# Side-chain swaps in a nanobody against a DUF4351 protein

A tryptophan lies midway along the helical site on the target, a DUF4351 domain-containing protein from Candidatus Accumulibacter. Isoleucines, glycines and a methionine precede it in the chain, and a leucine and two arginines follow. The binder is a 116-residue nanobody (VHH).

Target sequence: MPYIASVERIGIEKGIQQGMQQWESALLERQLTRRFGPHSAETLARLQAATVEQLEQWAENILDATTLEEVFKDY

Starting nanobody: QVQLQESGGGLVQPGGSLRLSCAASGDISRYRSLGWYRQSPGKQRELVATISRAGDTYHVYSVKGRFTISRENAKNAWYLQMNSLKPEDTGVYYCHASLSSKDHSWGQGTQVTVSS

Co-folded model of the target and the binder:
């Protein structure tokens, strides 16, 4: 690939990942509030700092979780 | 993996409206998220709006109150209603669909130009 095209593609991929992180963390926060009530500053910071991969895993975990701790379980 | 095709782009004056449509080749009801991104030349592709499987919507601040995402699972389609358009909304708009297992689909893009 041309070098210029590679740099542009990296910028496109970064914007996509940033957008996915923004919306997935906002959606998960809303779902957690609905199920478990208002959140600590620690929980909110955890959502804001999470990677897309973490958010995707936690979005699956919430389907079966019975406690907040179970949502954030690492695999 | 579904194939996606955008339509509804075009040239519009500031203050005008457009409705973008994304048609999918298959069932969209299982997708975790359906969305719209946009990109101006030399800029990052940026999120505009998403809608979850359950119908929860998210709109970025710059379009909140002006744009509305919606979906029709029965037609395998989702939409972006764009009102009060501004020159800074100019760009190529891409529809996006995401399954939970790193399976992402993109359309080829539709041009939206807001100019007097």
């Amino acid at each position: 690939m041309p070098y210029i095209a590679s740099v542009e593609r990296i910028g496109i991929e970064k914007g996509i990942q940033q957008g996915m992180q923004q919306w997935e963390s906002a959606l998960l926060e809303r779902q957690l509030t609905r199920r478990f009530g208002p959140h600590s500053a620690e929980t909110l910071a955890r959502l804001q700092a999470a990677t897309v991969e973490q958010l995707e895993q936690w979005a699956e975990n919430i389907l079966d979780a019975t406690t907040l701790e179970e949502v954030f379980k690492d695999y | 993996q579904v194939q996606l095709q955008e339509s509804g782009g075009g040239l519009v004056q500031p203050g005008g409206s457009l409705r973008l449509s994304c048609a999918a080749s298959g069932d969209i009801s299982r997708y975790r998220s359906l969305g719209w991104y946009r990109q101006s030349p030399g800029k990052q592709r940026e999120l505009v709006a998403t809608i979850s499987r359950a119908g929860d919507t998210y709109h970025v601040y710059s379009v909140k109150g002006r744009f509305t995402i919606s979906r029709e699972n029965a037609k395998n389609a989702w939409y972006l209603q764009m009102n009060s358009l501004k020159p800074e909304d100019t760009g190529v708009y891409y529809c996006h669909a995401s399954l939970s297992s790193k399976d992402h689909s993109w359309g080829q893009g539709t041009q939206v130009t807001v100019s007097s």

All structures and binding outcomes here are computed predictions, with no experimental support. Residues are numbered sequentially along each chain, not by an antibody scheme.

In the starting model, binder S33, T50 and Y58 surround target W23, while framework residues cover target G11, I12, G15, I16 and G19. Salt bridges join binder R32 to target E56 and binder D56 to target R30. Each design is made from, and compared with, the best so far, called the parent.

## 1. T50M+D56E

Against the starting nanobody, T50M+D56E is predicted to bind better and becomes the parent. In CDR2, methionine rests against target W23 as threonine did. Binder E56 keeps the aspartate's contacts with target L27 and R30 and adds a salt bridge to R34, plausibly because glutamate reaches one carbon farther. Neither swap can be credited alone.

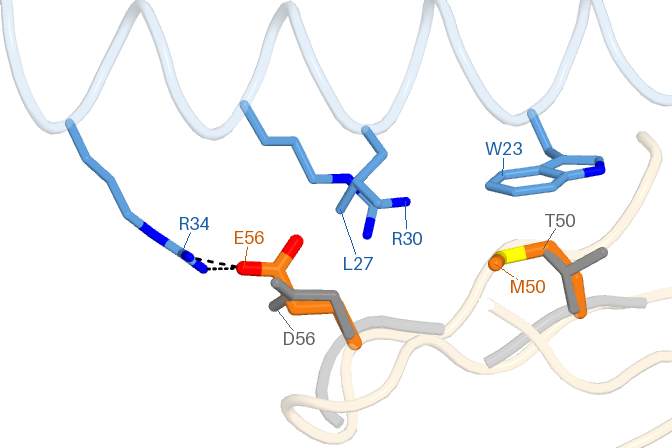
D56E and T50M, with old side chains in gray, new ones in orange, and target W23, L27, R30 and R34 in blue. Dashes in these pictures mark polar contacts in a single prediction; the text counts only contacts that most of the models share.

## 2. S100D

The predicted consequence of S100D is roughly preserved binding, and the parent stays. This CDR3 serine only grazes target E56, and aspartate makes no lasting contact. The position seems too peripheral for the added negative charge to matter.

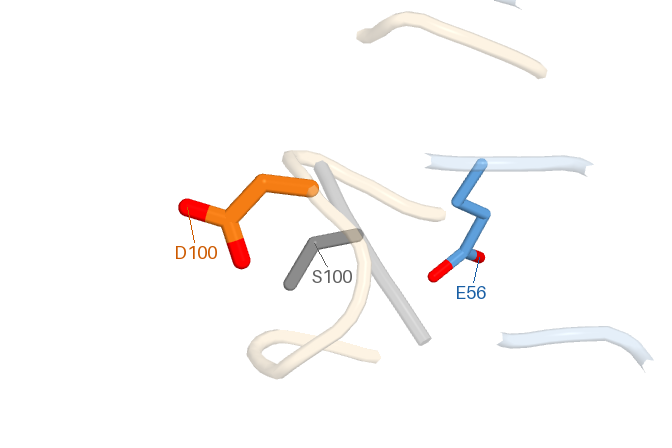
S100D beside target E56.

## 3. Y58Q+S101R

The computed effect of Y58Q+S101R is unfavorable for binding. In the parent, Y58 of CDR2 lies against target Q22, W23 and A26, and S101 of CDR3 hydrogen-bonds to target E56. The variant cannot be placed reliably, so its contacts are unknown. Losing the aromatic ring is a plausible cost, but the arginine may contribute. Neither swap is kept.

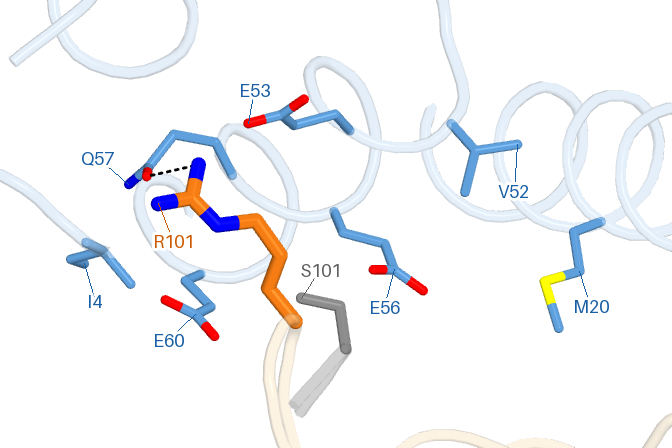
S101R among target residues including V52, E53 and E56.

## 4. S33G

S33G in the binder strengthens predicted binding and is carried forward. The CDR1 serine sits against target W23, whereas glycine hardly reaches it, so the contacts alone do not explain the gain. Removing the side chain may ease crowding beside the indole ring or let the backbone settle differently.

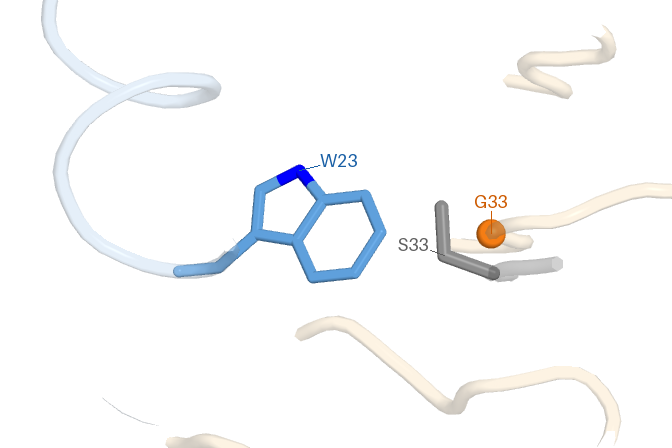
S33G next to target W23.

## 5. S100T

With S100T, interaction with the target is expected to be essentially unaffected, and the parent stands. Threonine, like serine, only brushes target E56 from CDR3, and its extra methyl group apparently finds nothing to cover.

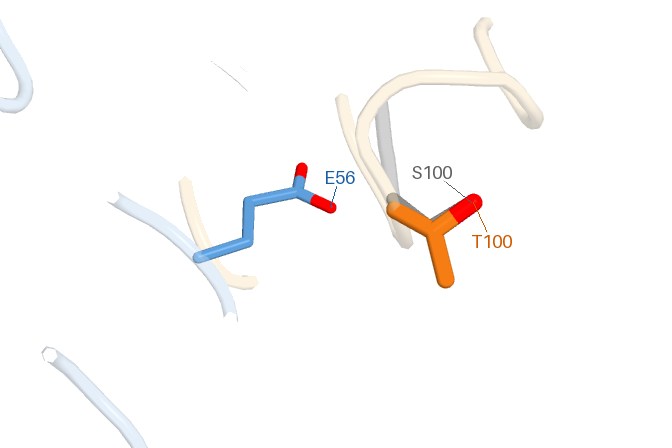
S100T near target E56.

## 6. T57Q+S101W+H104Q

Per the model, T57Q+S101W+H104Q probably enhances recognition of the target, and this design becomes the parent. In CDR3, W101 gives up serine's side-chain hydrogen bond to target E56 but keeps the backbone one, and extends its packing from target V52 to E53 and E56. Binder Q57 retains a backbone hydrogen bond to target R30, and Q104 meets target M20 as histidine did. The broad indole is the likeliest source of the gain, although no design isolates it.

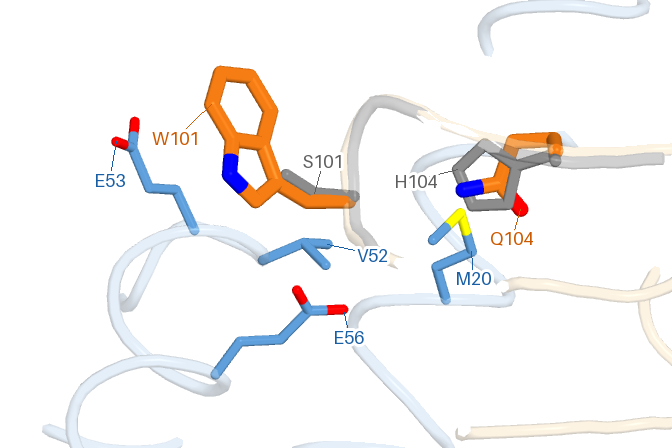
S101W and H104Q with target M20, V52, E53 and E56.

## 7. S52V+Y58E

Relative to the parent, S52V+Y58E is predicted to be far worse and is discarded. In the parent's CDR2, S52 makes only glancing contact with target L27, while Y58 covers target Q22, W23 and A26. No dependable arrangement emerges for the variant. A carboxylate probably suits that largely nonpolar patch poorly, though the valine's share is unknown.

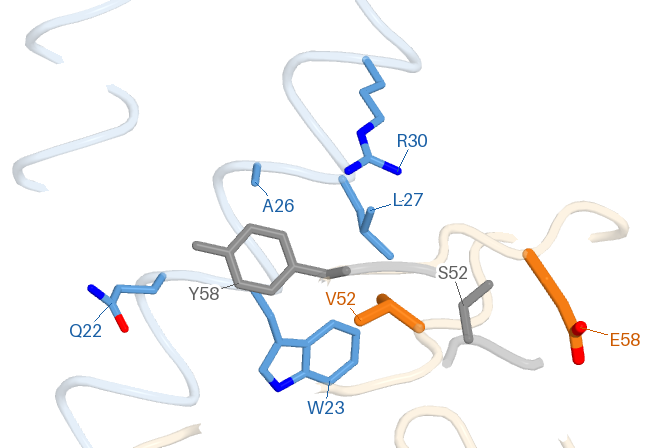
Y58E and S52V laid onto the parent's pose, with target Q22, W23, A26, L27 and R30.

## 8. Y58G

The modelled consequence of Y58G is greatly weakened binding, so tyrosine stays. Glycine loses target Q22 and A26 and scarcely meets W23, and framework L47 also loses its contact with that tryptophan. Binder S52 now lies against target W23 and L27, without making up the loss. This single swap points to the tyrosine side chain as a main support of the interface.

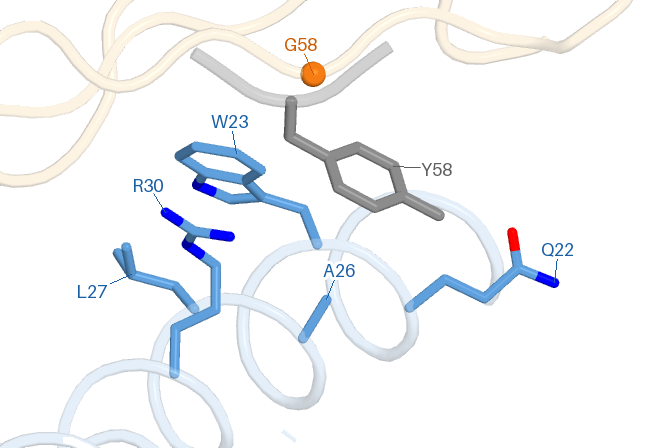
Y58G facing target Q22, W23, A26, L27 and R30.

## 9. G33A+S98R

The predicted effect of G33A+S98R is strongly unfavorable, and both swaps are dropped. Alanine restores CDR1 packing against target W23. In CDR3, where serine only skimmed target M20, arginine lies along it and pairs with target E56. However, binder R32 loses its bridge to that glutamate, and framework Y37 and L47 lose target G19 and W23, respectively. The arginines may compete for one partner, and alanine may bring back crowding.

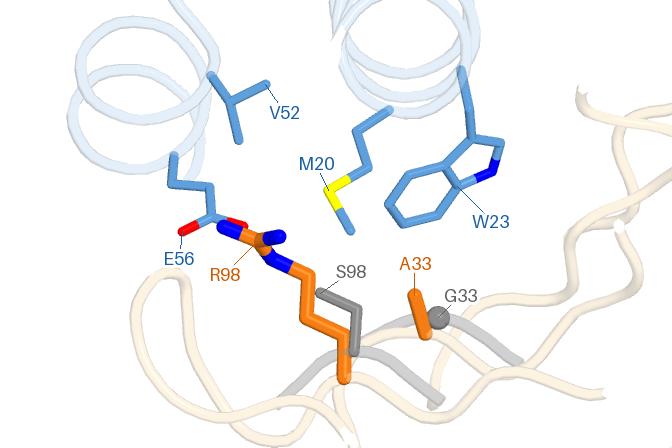
S98R and G33A with target M20, W23, V52 and E56.

## 10. M50Y+E56Q+Y58I

M50Y+E56Q+Y58I in the binder greatly weakens predicted binding and is not kept. Within CDR2, Y50 still meets target W23, and neutral Q56 keeps target L27 but forfeits the salt bridge to R34. Binder I58 touches target W23 and A26, trading Q22 for L27. Binder S52 and S98 pick up target L27 and W23, respectively. The lost charge, the lost ring at 58 or the added bulk at 50 could each be responsible.

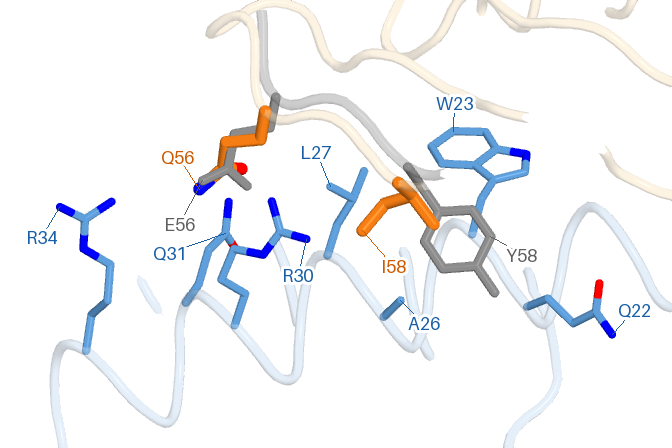
Y58I and E56Q among target residues including Q22, W23, A26, L27 and R34.

## 11. Q57N+Y58K

Under Q57N+Y58K, interaction with the target is expected to be strongly disfavored, and the parent is retained. The model cannot settle where this variant sits. In the parent, Q57 binds target R30 through its backbone, which asparagine could also supply. Suspicion therefore falls mainly on the lysine, a flexible, charged replacement for the flat ring beside target W23.

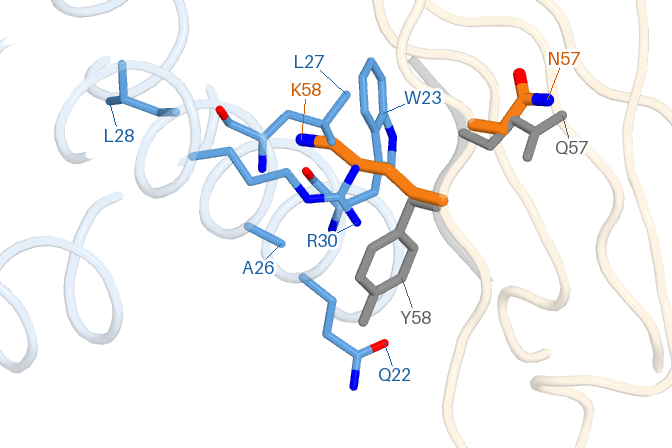
Y58K and Q57N laid onto the parent's pose, with target residues including Q22, W23, A26 and R30.

## 12. R32H+E56D+Q104F

According to the model, R32H+E56D+Q104F probably impairs recognition, so it is set aside. In CDR1, R32 forms salt bridges with target E24 and E56, whereas histidine offers a hydrogen bond to E24 and contact with W23. Binder D56 keeps target L27 but loses R34. Binder F104 reaches target I12 as well as M20, while framework R45 loses I12 and Y37 loses G19. The missing charge pairs may outweigh the new nonpolar contacts.

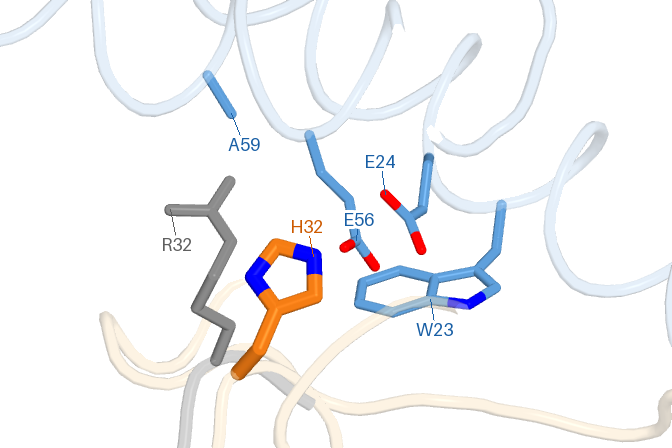
R32H with target W23, E24, E56 and A59.

## 13. R32P+E56R

Compared with the parent, R32P+E56R is computed to be far worse and is rejected. Both binder positions lose their salt bridges, leaving proline faintly touching target W23 and arginine faintly touching W23 and A26. Binder Q57 releases target R30, and binder L47 leaves target W23 as S52 gains it. Placing a positive charge near target R30 and R34 is plausibly repulsive, and proline may also distort CDR1.

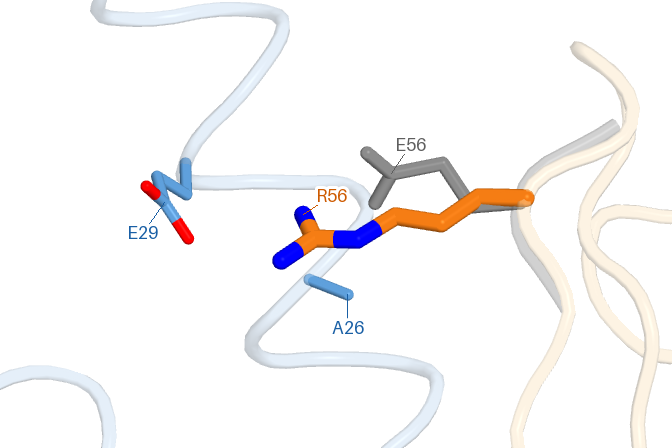
E56R with target A26 and E29, the parent laid onto the new pose.

## 14. H96Y

The expected consequence of H96Y is largely unchanged binding, and histidine stays. At the base of CDR3, tyrosine turns a marginal contact with target M20 into fuller packing. Aromatic rings often sit well against methionine, but here the added contact brings no evident benefit.

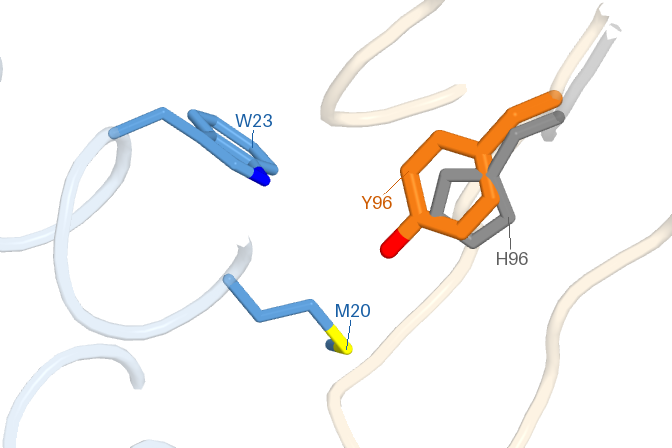
H96Y beside target M20 and W23.

## 15. S98M+W101K

The modelled effect of S98M+W101K is unfavorable for binding, and the parent remains. In CDR3, methionine lies against target M20 and W23, where serine hardly reached M20. Lysine keeps target V52, E53 and the backbone hydrogen bond to E56, and adds a salt bridge to E53, but no longer packs against E56. A flexible charge pair may be a poor substitute for the indole surface, although the methionine could also be at fault.

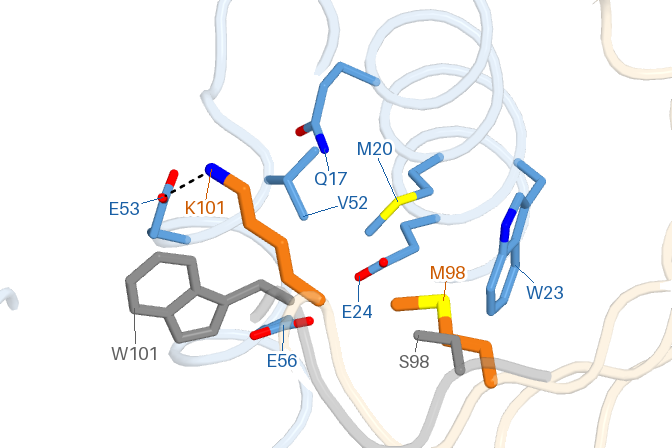
W101K and S98M among target residues including M20, W23, V52, E53 and E56.

## 16. Y58L

Y58L in the binder weakens predicted binding and is not adopted. Leucine holds target W23 but loses Q22 and A26, and framework Y37 loses its packing and hydrogen bond with target I16. New contacts from binder S52 to target L27 and binder S98 to target W23 do not compensate. The penalty is smaller than with glycine, suggesting that nonpolar bulk does part of the tyrosine's job.

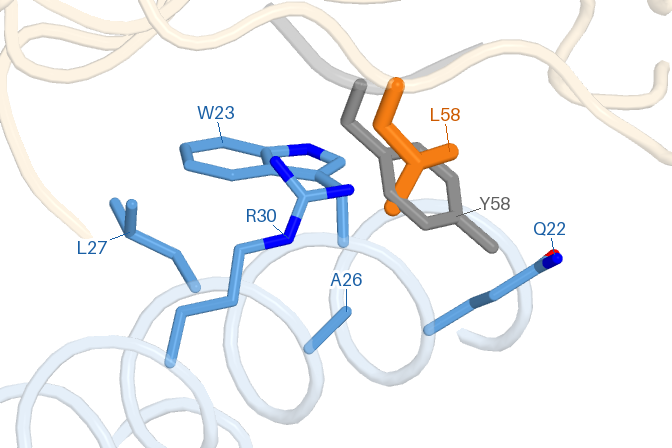
Y58L with target Q22, W23, A26, L27 and R30.

## 17. Y58R+S100T

With Y58R+S100T, interaction is predicted to be strongly disfavored, and neither swap is kept. The variant has no trustworthy placement. In the parent, S100 only grazes target M20 and E56, and S100T alone was neutral in an earlier parent. The likelier cause is thus the charged arginine replacing the ring that covers target Q22, W23 and A26.

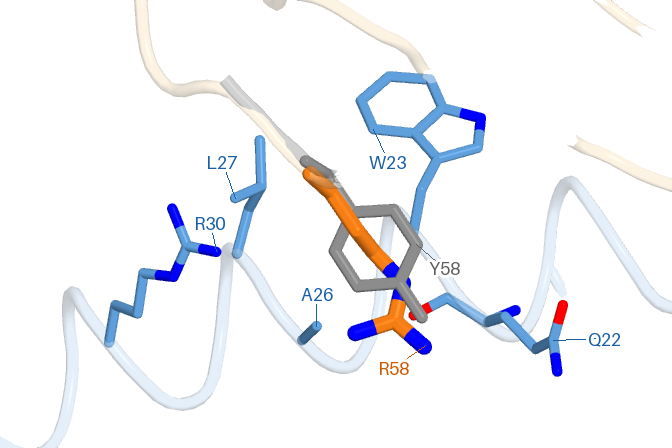
Y58R laid onto the parent's pose, with target Q22, W23, A26, L27 and R30.

## 18. S52W

Per the model, S52W probably impairs recognition of the target, so serine stays. Where serine scarcely reached target L27, tryptophan lies against both L27 and R30, and binder S98 gains target W23. Binder E56, however, loses its contact with target L27. The large ring may displace a CDR2 neighbor that was already well placed.

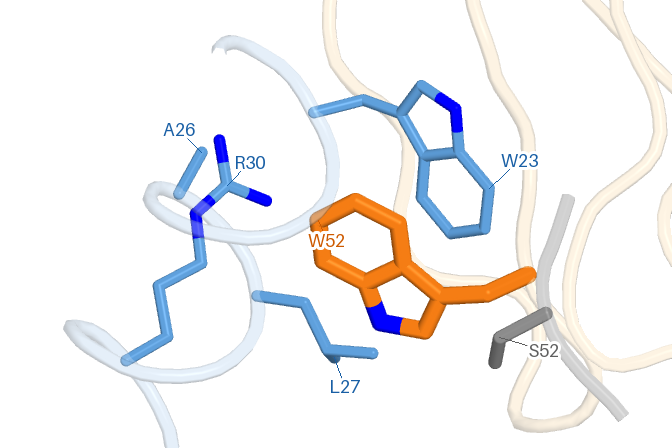
S52W near target W23, A26, L27 and R30.

## The best design and what the target favors

Design 6 is the best overall, carrying S33G+T50M+D56E+T57Q+S101W+H104Q. It is predicted to bind far better than the starting nanobody, with moderate confidence in the modelled interface.

Final sequence: QVQLQESGGGLVQPGGSLRLSCAASGDISRYRGLGWYRQSPGKQRELVAMISRAGEQYHVYSVKGRFTISRENAKNAWYLQMNSLKPEDTGVYYCHASLSWKDQSWGQGTQVTVSS

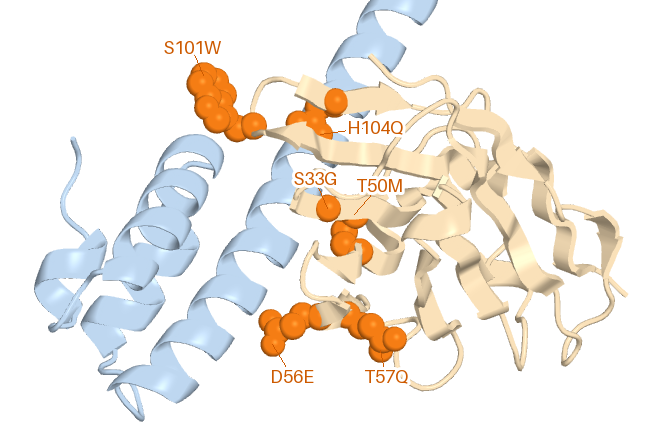
The final complex, with the target in pale blue, the binder in pale orange and side chains that differ from the start as orange spheres.

The predictions favor a binder that surrounds target W23 with L47, M50 and especially Y58. Every design replacing that tyrosine fares worse, including the single swaps to leucine and glycine. Nearby, small residues are preferred: glycine at binder position 33 and serine over tryptophan at 52.

Around this center, the predictions favor complementary charges, with binder R32 facing target E24 and E56, and binder E56 reaching target R34. They also favor a broad aromatic at binder position 101, over target V52, E53 and E56. These preferences rest on combined swaps and are less certain. Framework Y37, R45 and W106, which were never varied, cover the stretch around target I16, and binder Q104 meets target M20. The swaps tried alone at binder positions 96 and 100 make little difference.

On these predictions, the changes to avoid are removing the ring at binder position 58, removing or reversing the charges at 32 and 56, and adding bulk that wins a new contact at the expense of an established one.